# Changing a minibinder against a Ferrimonas Gp4-like protein

The target is a Ferrimonas protein annotated as containing a bacteriophage T7-like DNA primase/helicase Gp4 N-terminal domain. The sequence used may represent just one domain.

Target sequence: MRLQKIKAAANGNWCSIYAHLAIDVPKRGKQGPCPLCGGVDRFHYDDLEGRGTWHCRKCDGQQAGDGFSLVASYYGVSFNGSLELVARAIGMEE

Starting binder, 91 residues: DEAERKIRKILEKYRKEEEIKEYIREIKRAARENEEEGPEAYVLIKKLMKLMVRKYGESDPQLAEIFRKMSKSRVRKIYLKIILRIILKLD

In silico complex, binder last:
């Protein structure tokens, strides 16, 4: 229930969520620097179905995922950690 | 190690600035509340790093170099843990 509510609230809001979490992503639909590996012009944030989806051509680890996966990879936290960070970013702390 | 010493010197240098003091207070609070993984504390540390680079990076190139490297490195979480440990020891 809480997970579904957080996912629904995050849907379509990933640009704001990334900004709130200090994760610098290129403009939606544009290629640019990768926040995970620092590579120039290898990261694409396409936000398919409002899920915050991304792809990096050159990352050593995970190279694609949804918004929760980017947050988890960026900060080195579990999925539950990413859920808590996203919940705080959208005002759902409890 | 040498990176930890440099980071400690930088934090000691600026820790009395009002905006820096507020971040340090909030990082300590977040670490106390979310100890297992410390996710909020890490976000606050990242925001602090960006602030310090923005305000002091041109006048303090070593600060800019260290925090920029940490922001774009695959060792990011190691550096976040180091900074957190240092902040928790500041009074």
């Amino acid at each position: 229930m809480r997970l579904q509510k957080i996912k629904a609230a995050a849907n379509g809001n990933w640009c704001s969520i990334y900004a709130h979490l200090a994760i610098d992503v290129p403009k939606r639909g544009k290629q640019g620097p990768c926040p995970l590996c620092g590579g120039v012009d290898r990261f694409h944030y396409d936000d398919l179905e409002g899920r915050g989806t991304w792809h990096c051509r050159k990352c050593d680890g995970q190279q694609a995922g949804d918004g929760f996966s980017l947050v988890a990879s960026y900060y080195g936290v579990s999925f539950n950690g990413s859920l808590e960070l996203v919940a705080r970013a959208i005002g759902m702390e409890e | 190690d040498e990176a930890e010493r440099k980071i400690r010197k930088i934090l000691e240098k600026y820790r009395k600035e009002e905006e820096i003091k507020e971040y340090i207070r909030e990082i300590k609070r977040a670490a106390r509340e979310n100890e297992e993984e410390g996710p909020e504390a890490y976000v606050l540390i990242k925001k602090l790093m960006k602030l310090m680079v923005r305000k002091y990076g041109e006048s303090d190139p070593q600060l800019a170099e260290i925090f920029r490297k940490m922001s774009k490195s695959r060792v990011r979480k190691i550096y976040l843990k180091i900074i957190l440990r240092i902040i928790l020891k500041l009074d």

The site combines target helices, including Leu21, Tyr74, Tyr75, Leu85 and Arg88, with loops around Asp24, Leu36 and Ser78. All structures and binding effects here are model predictions, and experiments might disagree. Each trial changed the binder and was compared with the best design so far.

## Trial 1: glutamate 40 to isoleucine, arginine 76 to asparagine

The pair was predicted to be tolerated, but was not kept. Ile40 still packed against target Arg88, without glutamate's salt bridge. Arg76 had hydrogen-bonded to the target backbone at Pro35, Leu36 and Tyr74, whereas Asn76 reached only Tyr74. Either change could have masked the other's effect.

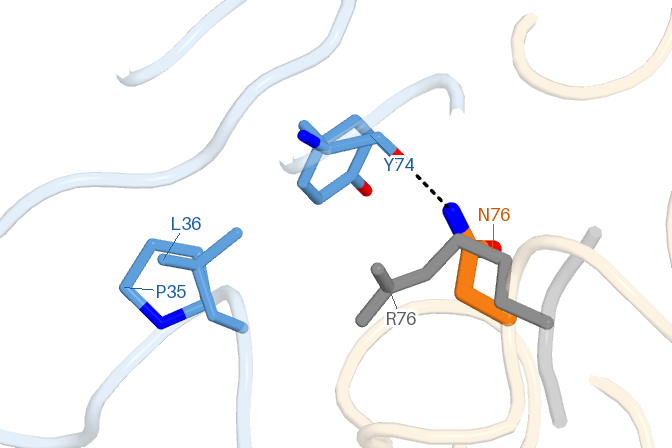
Arginine 76 to asparagine near target Pro35, Leu36 and Tyr74, with the old side chain gray, the new orange and target residues blue. Here and below, any dashes link polar atoms that lie close in one sampled model; some don't hold up in repeat predictions, and the text doesn't count them.

## Trial 2: glutamate 37 to aspartate, tyrosine 42 to histidine

By the model, this variant was less likely to bind. Loop residue Glu37 had hydrogen-bonded to target Ser78, and helical Tyr42 had rested against target Tyr75. The variant could not be placed reliably, and neither change can be blamed individually.

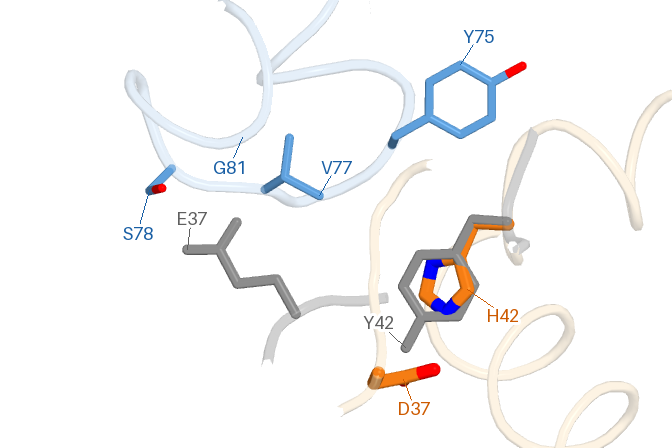
Glutamate 37 to aspartate and tyrosine 42 to histidine, overlaid on the earlier pose beside target Tyr75, Val77 and Ser78.

## Trial 3: tyrosine 42 to valine

This change was predicted to be severely damaging. Again the binder's placement was uncertain. Valine is short and favors helices poorly, so it may have been an inadequate partner for target Tyr75.

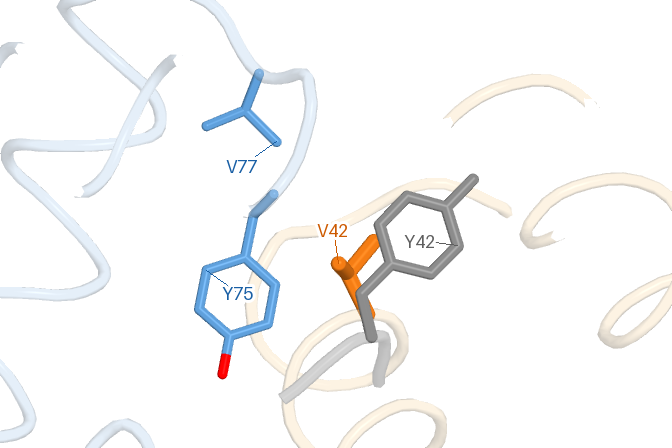
Tyrosine 42 to valine beside target Tyr75 and Val77.

## Trial 4: glutamate 40 to tryptophan

Tryptophan was predicted to be beneficial, giving a new best design so far. It gave up the salt bridge to target Arg88 but still packed there, and also reached target Leu21. A broad ring can lie against both arginine and hydrophobic side chains, which plausibly outweighed the lost charge pair.

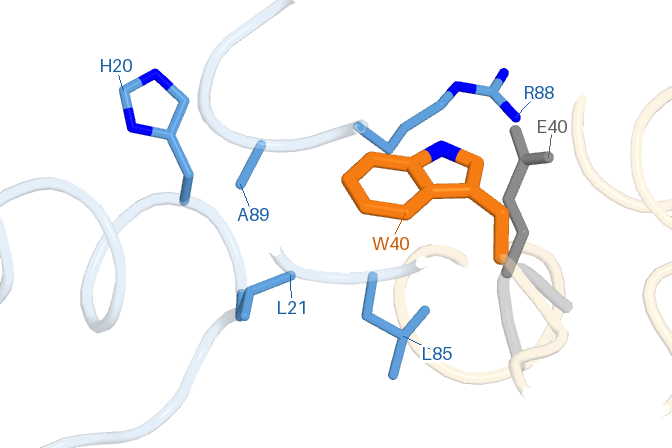
Glutamate 40 to tryptophan near target Leu21, Leu85 and Arg88.

## Trial 5: serine 73 to alanine

The prediction was neutral, and serine stayed. Alanine lost the hydroxyl's hydrogen bond to target Leu36 but preserved the packing and the bond between their backbones, suggesting that the hydroxyl was dispensable.

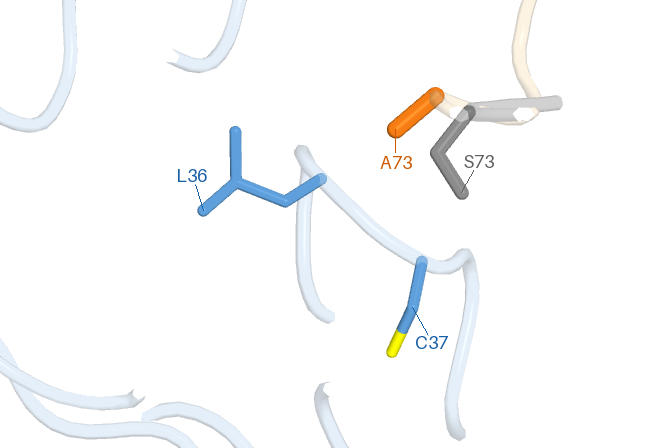
Serine 73 to alanine beside target Leu36 and Cys37.

## Trial 6: lysine 46 to phenylalanine

Phenylalanine was predicted to be harmful. From its helix, Lys46 had packed against target Ala22 and hydrogen-bonded to target Tyr74. The ring only grazed these and target Tyr75, perhaps being too rigid to settle among them.

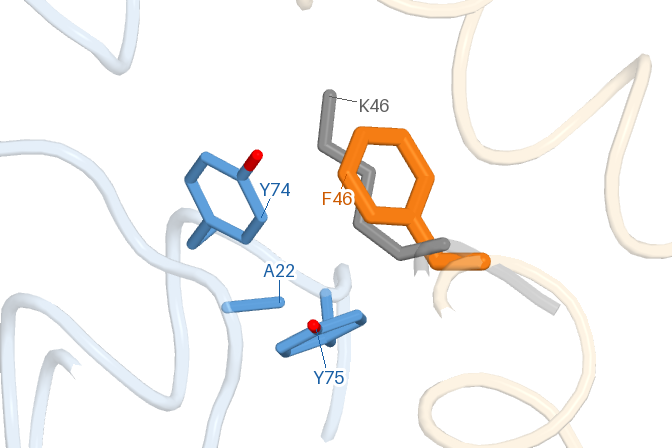
Lysine 46 to phenylalanine near target Ala22, Tyr74 and Tyr75.

## Trial 7: tyrosine 42 to valine, with Trp40 present

In this background, valine was predicted to be deleterious. It did pack against target Tyr75, as tyrosine had, but binder Leu80 lost that contact and binder Ser73 lost its backbone bond to target Leu36. The substitution may have shifted how the binder sat.

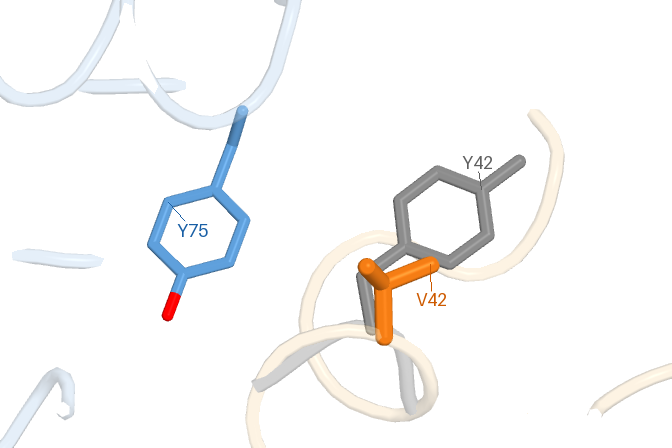
Tyrosine 42 to valine against target Tyr75.

## Trial 8: lysine 47 to asparagine

The model made this variant less likely to bind. Both side chains hydrogen-bonded from the helix to the backbone of target His20, though binder Arg76 lost its bond to target Leu36. Lysine's charge or reach may have mattered.

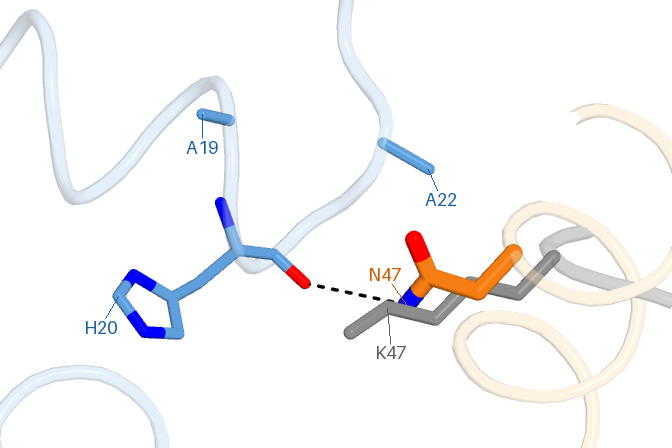
Lysine 47 to asparagine near target Ala19, His20 and Ala22.

## Trial 9: arginine 76 to lysine

This swap was predicted to be damaging. Lysine bonded to the backbone of target Pro35 but lost target Leu36 and Tyr74. Charge alone seemed insufficient: arginine's forked tip can span several carbonyls, and even asparagine in trial 1 had held Tyr74.

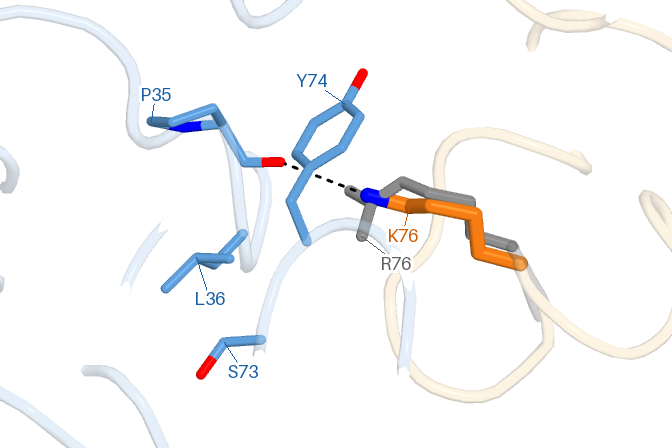
Arginine 76 to lysine near target Pro35, Leu36 and Tyr74.

## Trial 10: glutamate 35 to histidine

Histidine was predicted to be harmless, but was not adopted. The loop's salt bridge to target Arg88 disappeared with nothing lasting in its place. Exposed charge pairs often contribute little, because water competes for both partners.

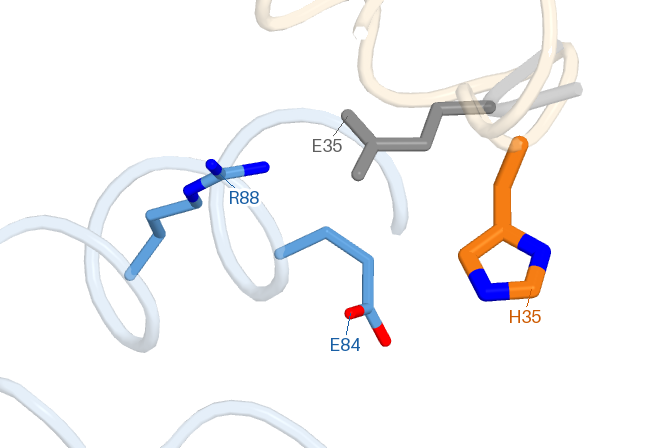
Glutamate 35 to histidine near target Glu84 and Arg88.

## Trial 11: isoleucine 82 to methionine

This change was predicted to be neutral, so isoleucine remained. Neither side chain at this helical position touched the target consistently.

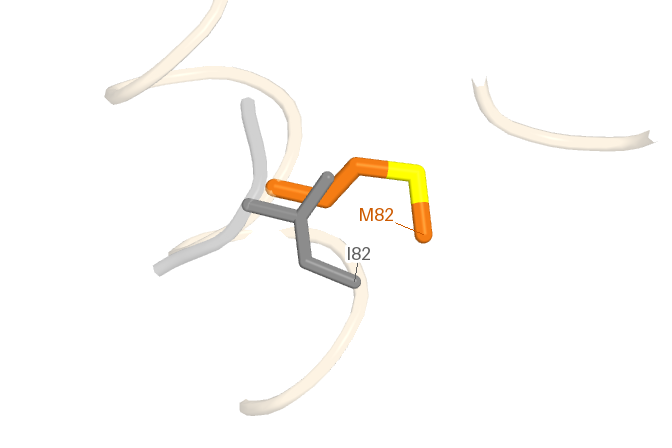
Isoleucine 82 to methionine, with no target residue close enough to draw.

## Trial 12: asparagine 34 to glutamate, tyrosine 42 to leucine

Together these were predicted to be advantageous, and both were carried forward. Their own contacts did not explain it: previously unengaged position 34 now sat near the like-charged target Glu84, and Leu42 only brushed target Tyr75 and Val77. However, binder Glu37 gained packing against target Val77 and bonds to the backbone of target Ser78 and Gly81. A better-seated loop may have been responsible, though neither change was tested alone.

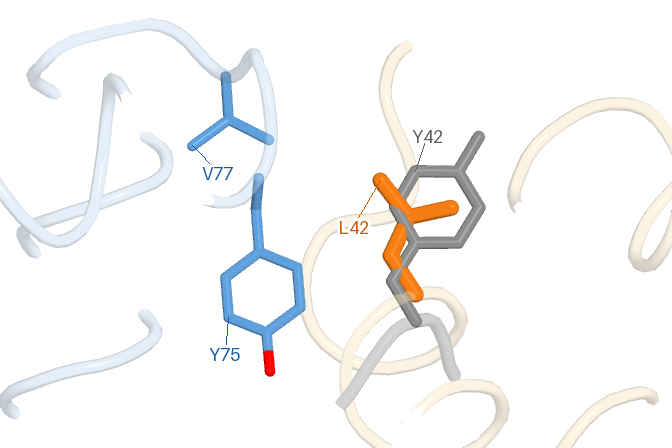
Tyrosine 42 to leucine beside target Tyr75 and Val77.

## Trial 13: lysine 47 to glutamine

By the model, glutamine left the binder much less likely to bind. The backbone bond to target His20 survived, while binder Glu37 and Pro39 lost contact with target Gly81. These shifts hardly explain so large a drop, but both neutral amides had now fared worse than lysine, suggesting a role for its positive charge.

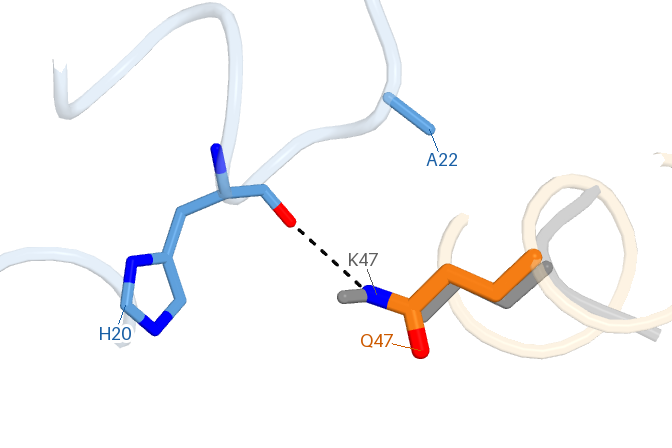
Lysine 47 to glutamine near target His20 and Ala22.

## Trial 14: glutamate 37 to leucine

Leucine was predicted to be deleterious. It made no lasting contact, whereas glutamate had engaged target Val77, Ser78 and Gly81. Binder Glu36 picked up a bond to Ser78, apparently without compensating. This spot probably needs a hydrogen-bond acceptor, which leucine's side chain lacks.

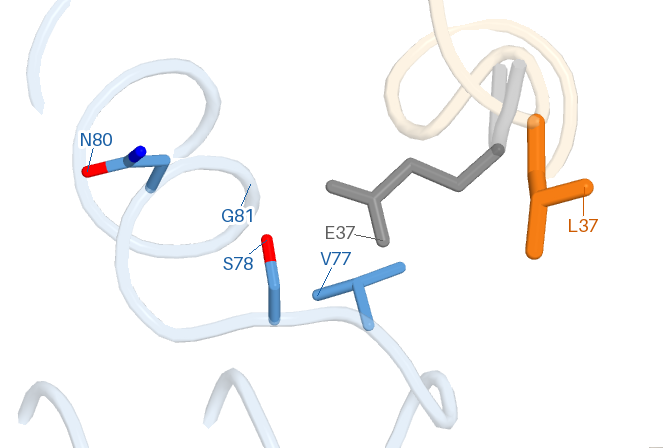
Glutamate 37 to leucine near target Val77, Ser78 and Gly81.

## Trial 15: proline 39 to serine

The predicted effect was harmful. Proline had packed against target Gly81 and Leu85, while serine merely skimmed Leu85, and binder Glu37 lost its hold on target Val77 and Gly81. The rigid ring may both supply hydrophobic surface and steady the preceding loop.

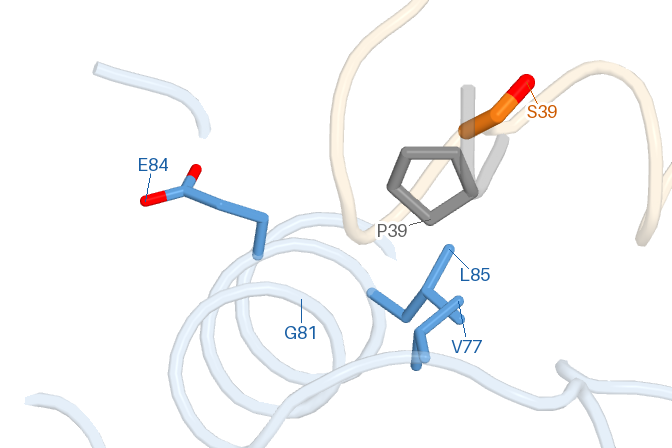
Proline 39 to serine near target Gly81 and Leu85.

## Trial 16: lysine 72 to asparagine

Asparagine was predicted to be helpful and joined the best design so far. In this loop, lysine had made only glancing contact with target Leu36 and Cys37. The shorter amide hydrogen-bonded to the Cys37 backbone, probably suiting the close approach, and binder Arg74 gained a salt bridge to target Asp60.

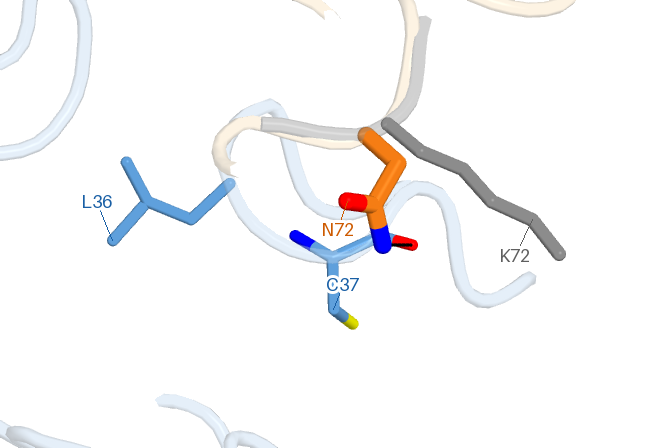
Lysine 72 to asparagine beside target Leu36 and Cys37.

## Trial 17: arginine 76 to alanine

Alanine was predicted to be strongly deleterious. Arginine's bonds to target Pro35 and Tyr74 vanished, as did those from binder Asn72 to target Cys37 and binder Ser73 to target Leu36. New contacts nearby did not compensate, suggesting that Arg76 anchored this whole stretch.

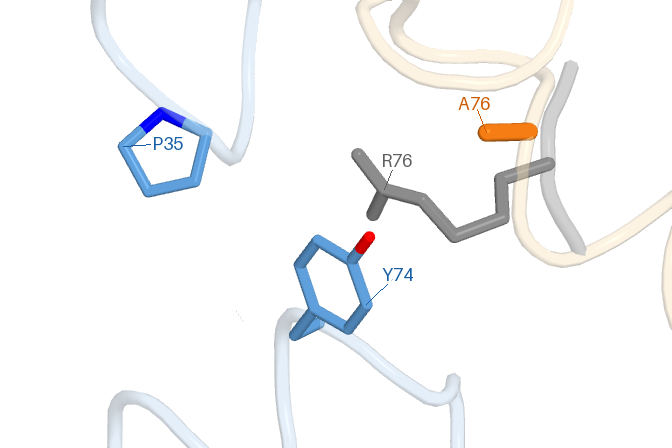
Arginine 76 to alanine near target Pro35 and Tyr74.

## Trial 18: lysine 46 to methionine

Methionine was predicted to be advantageous and was kept. It gave up lysine's hydrogen bonds to target Ala22 and Tyr74 and packed against both target Tyr74 and Tyr75, while binder Lys50 took over the Ala22 backbone bond. Unlike phenylalanine, a flexible hydrophobic chain could presumably bend to fit the rings.

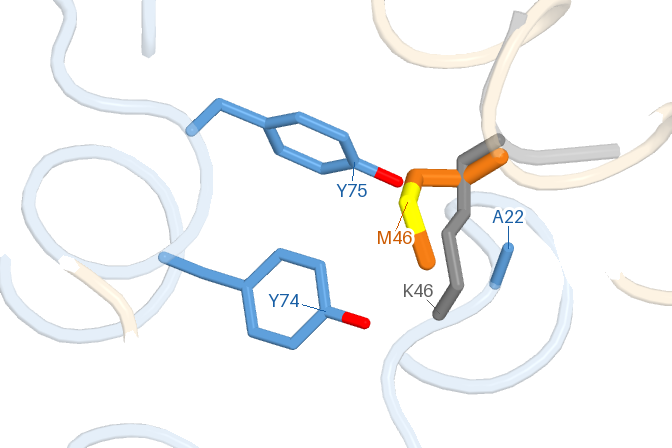
Lysine 46 to methionine near target Ala22, Tyr74 and Tyr75.

## The overall best design

The best design carried Glu34, Trp40, Leu42, Met46 and Asn72. By the model, it was far more likely to bind than the start, and its interface was confidently predicted.

Final sequence: DEAERKIRKILEKYRKEEEIKEYIREIKRAAREEEEEGPWALVLIMKLMKLMVRKYGESDPQLAEIFRKMSNSRVRKIYLKIILRIILKLD

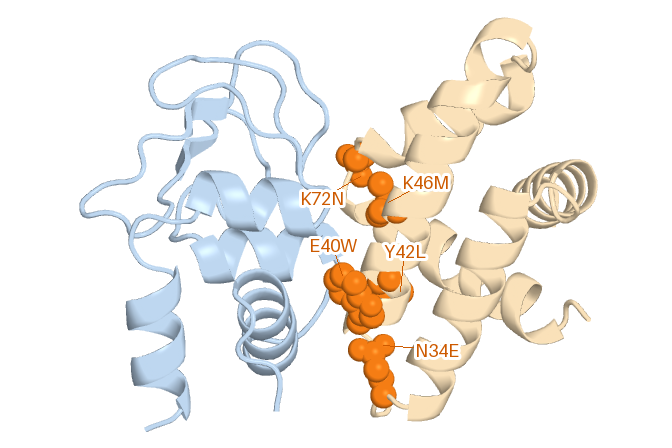
The final complex, with the target pale blue, the binder pale orange and changed side chains as orange spheres.

## What this target wants

The predictions favor a hydrophobic helical face over target Leu21, Tyr74, Tyr75, Leu85 and Arg88. On the binder, that meant rigid Pro39, broad Trp40, flexible Met46 and Val43, which was never varied. Leu42 also fitted, though it was only tried alongside Glu34.

Around that face, they favor polar side chains that reach the target's backbone: binder Glu37 at Ser78 and Gly81, Lys47 at His20, Asn72 at Cys37, and Arg76 at Pro35 and Tyr74. Binder Lys50, also unvaried, paired with target Asp24. The binder's salt bridges to Arg88 and its Ser73 hydroxyl appeared expendable.

The predictions argue against leucine at binder position 37, serine at 39, valine at 42, phenylalanine at 46, neutral amides at 47, and lysine or especially alanine at 76.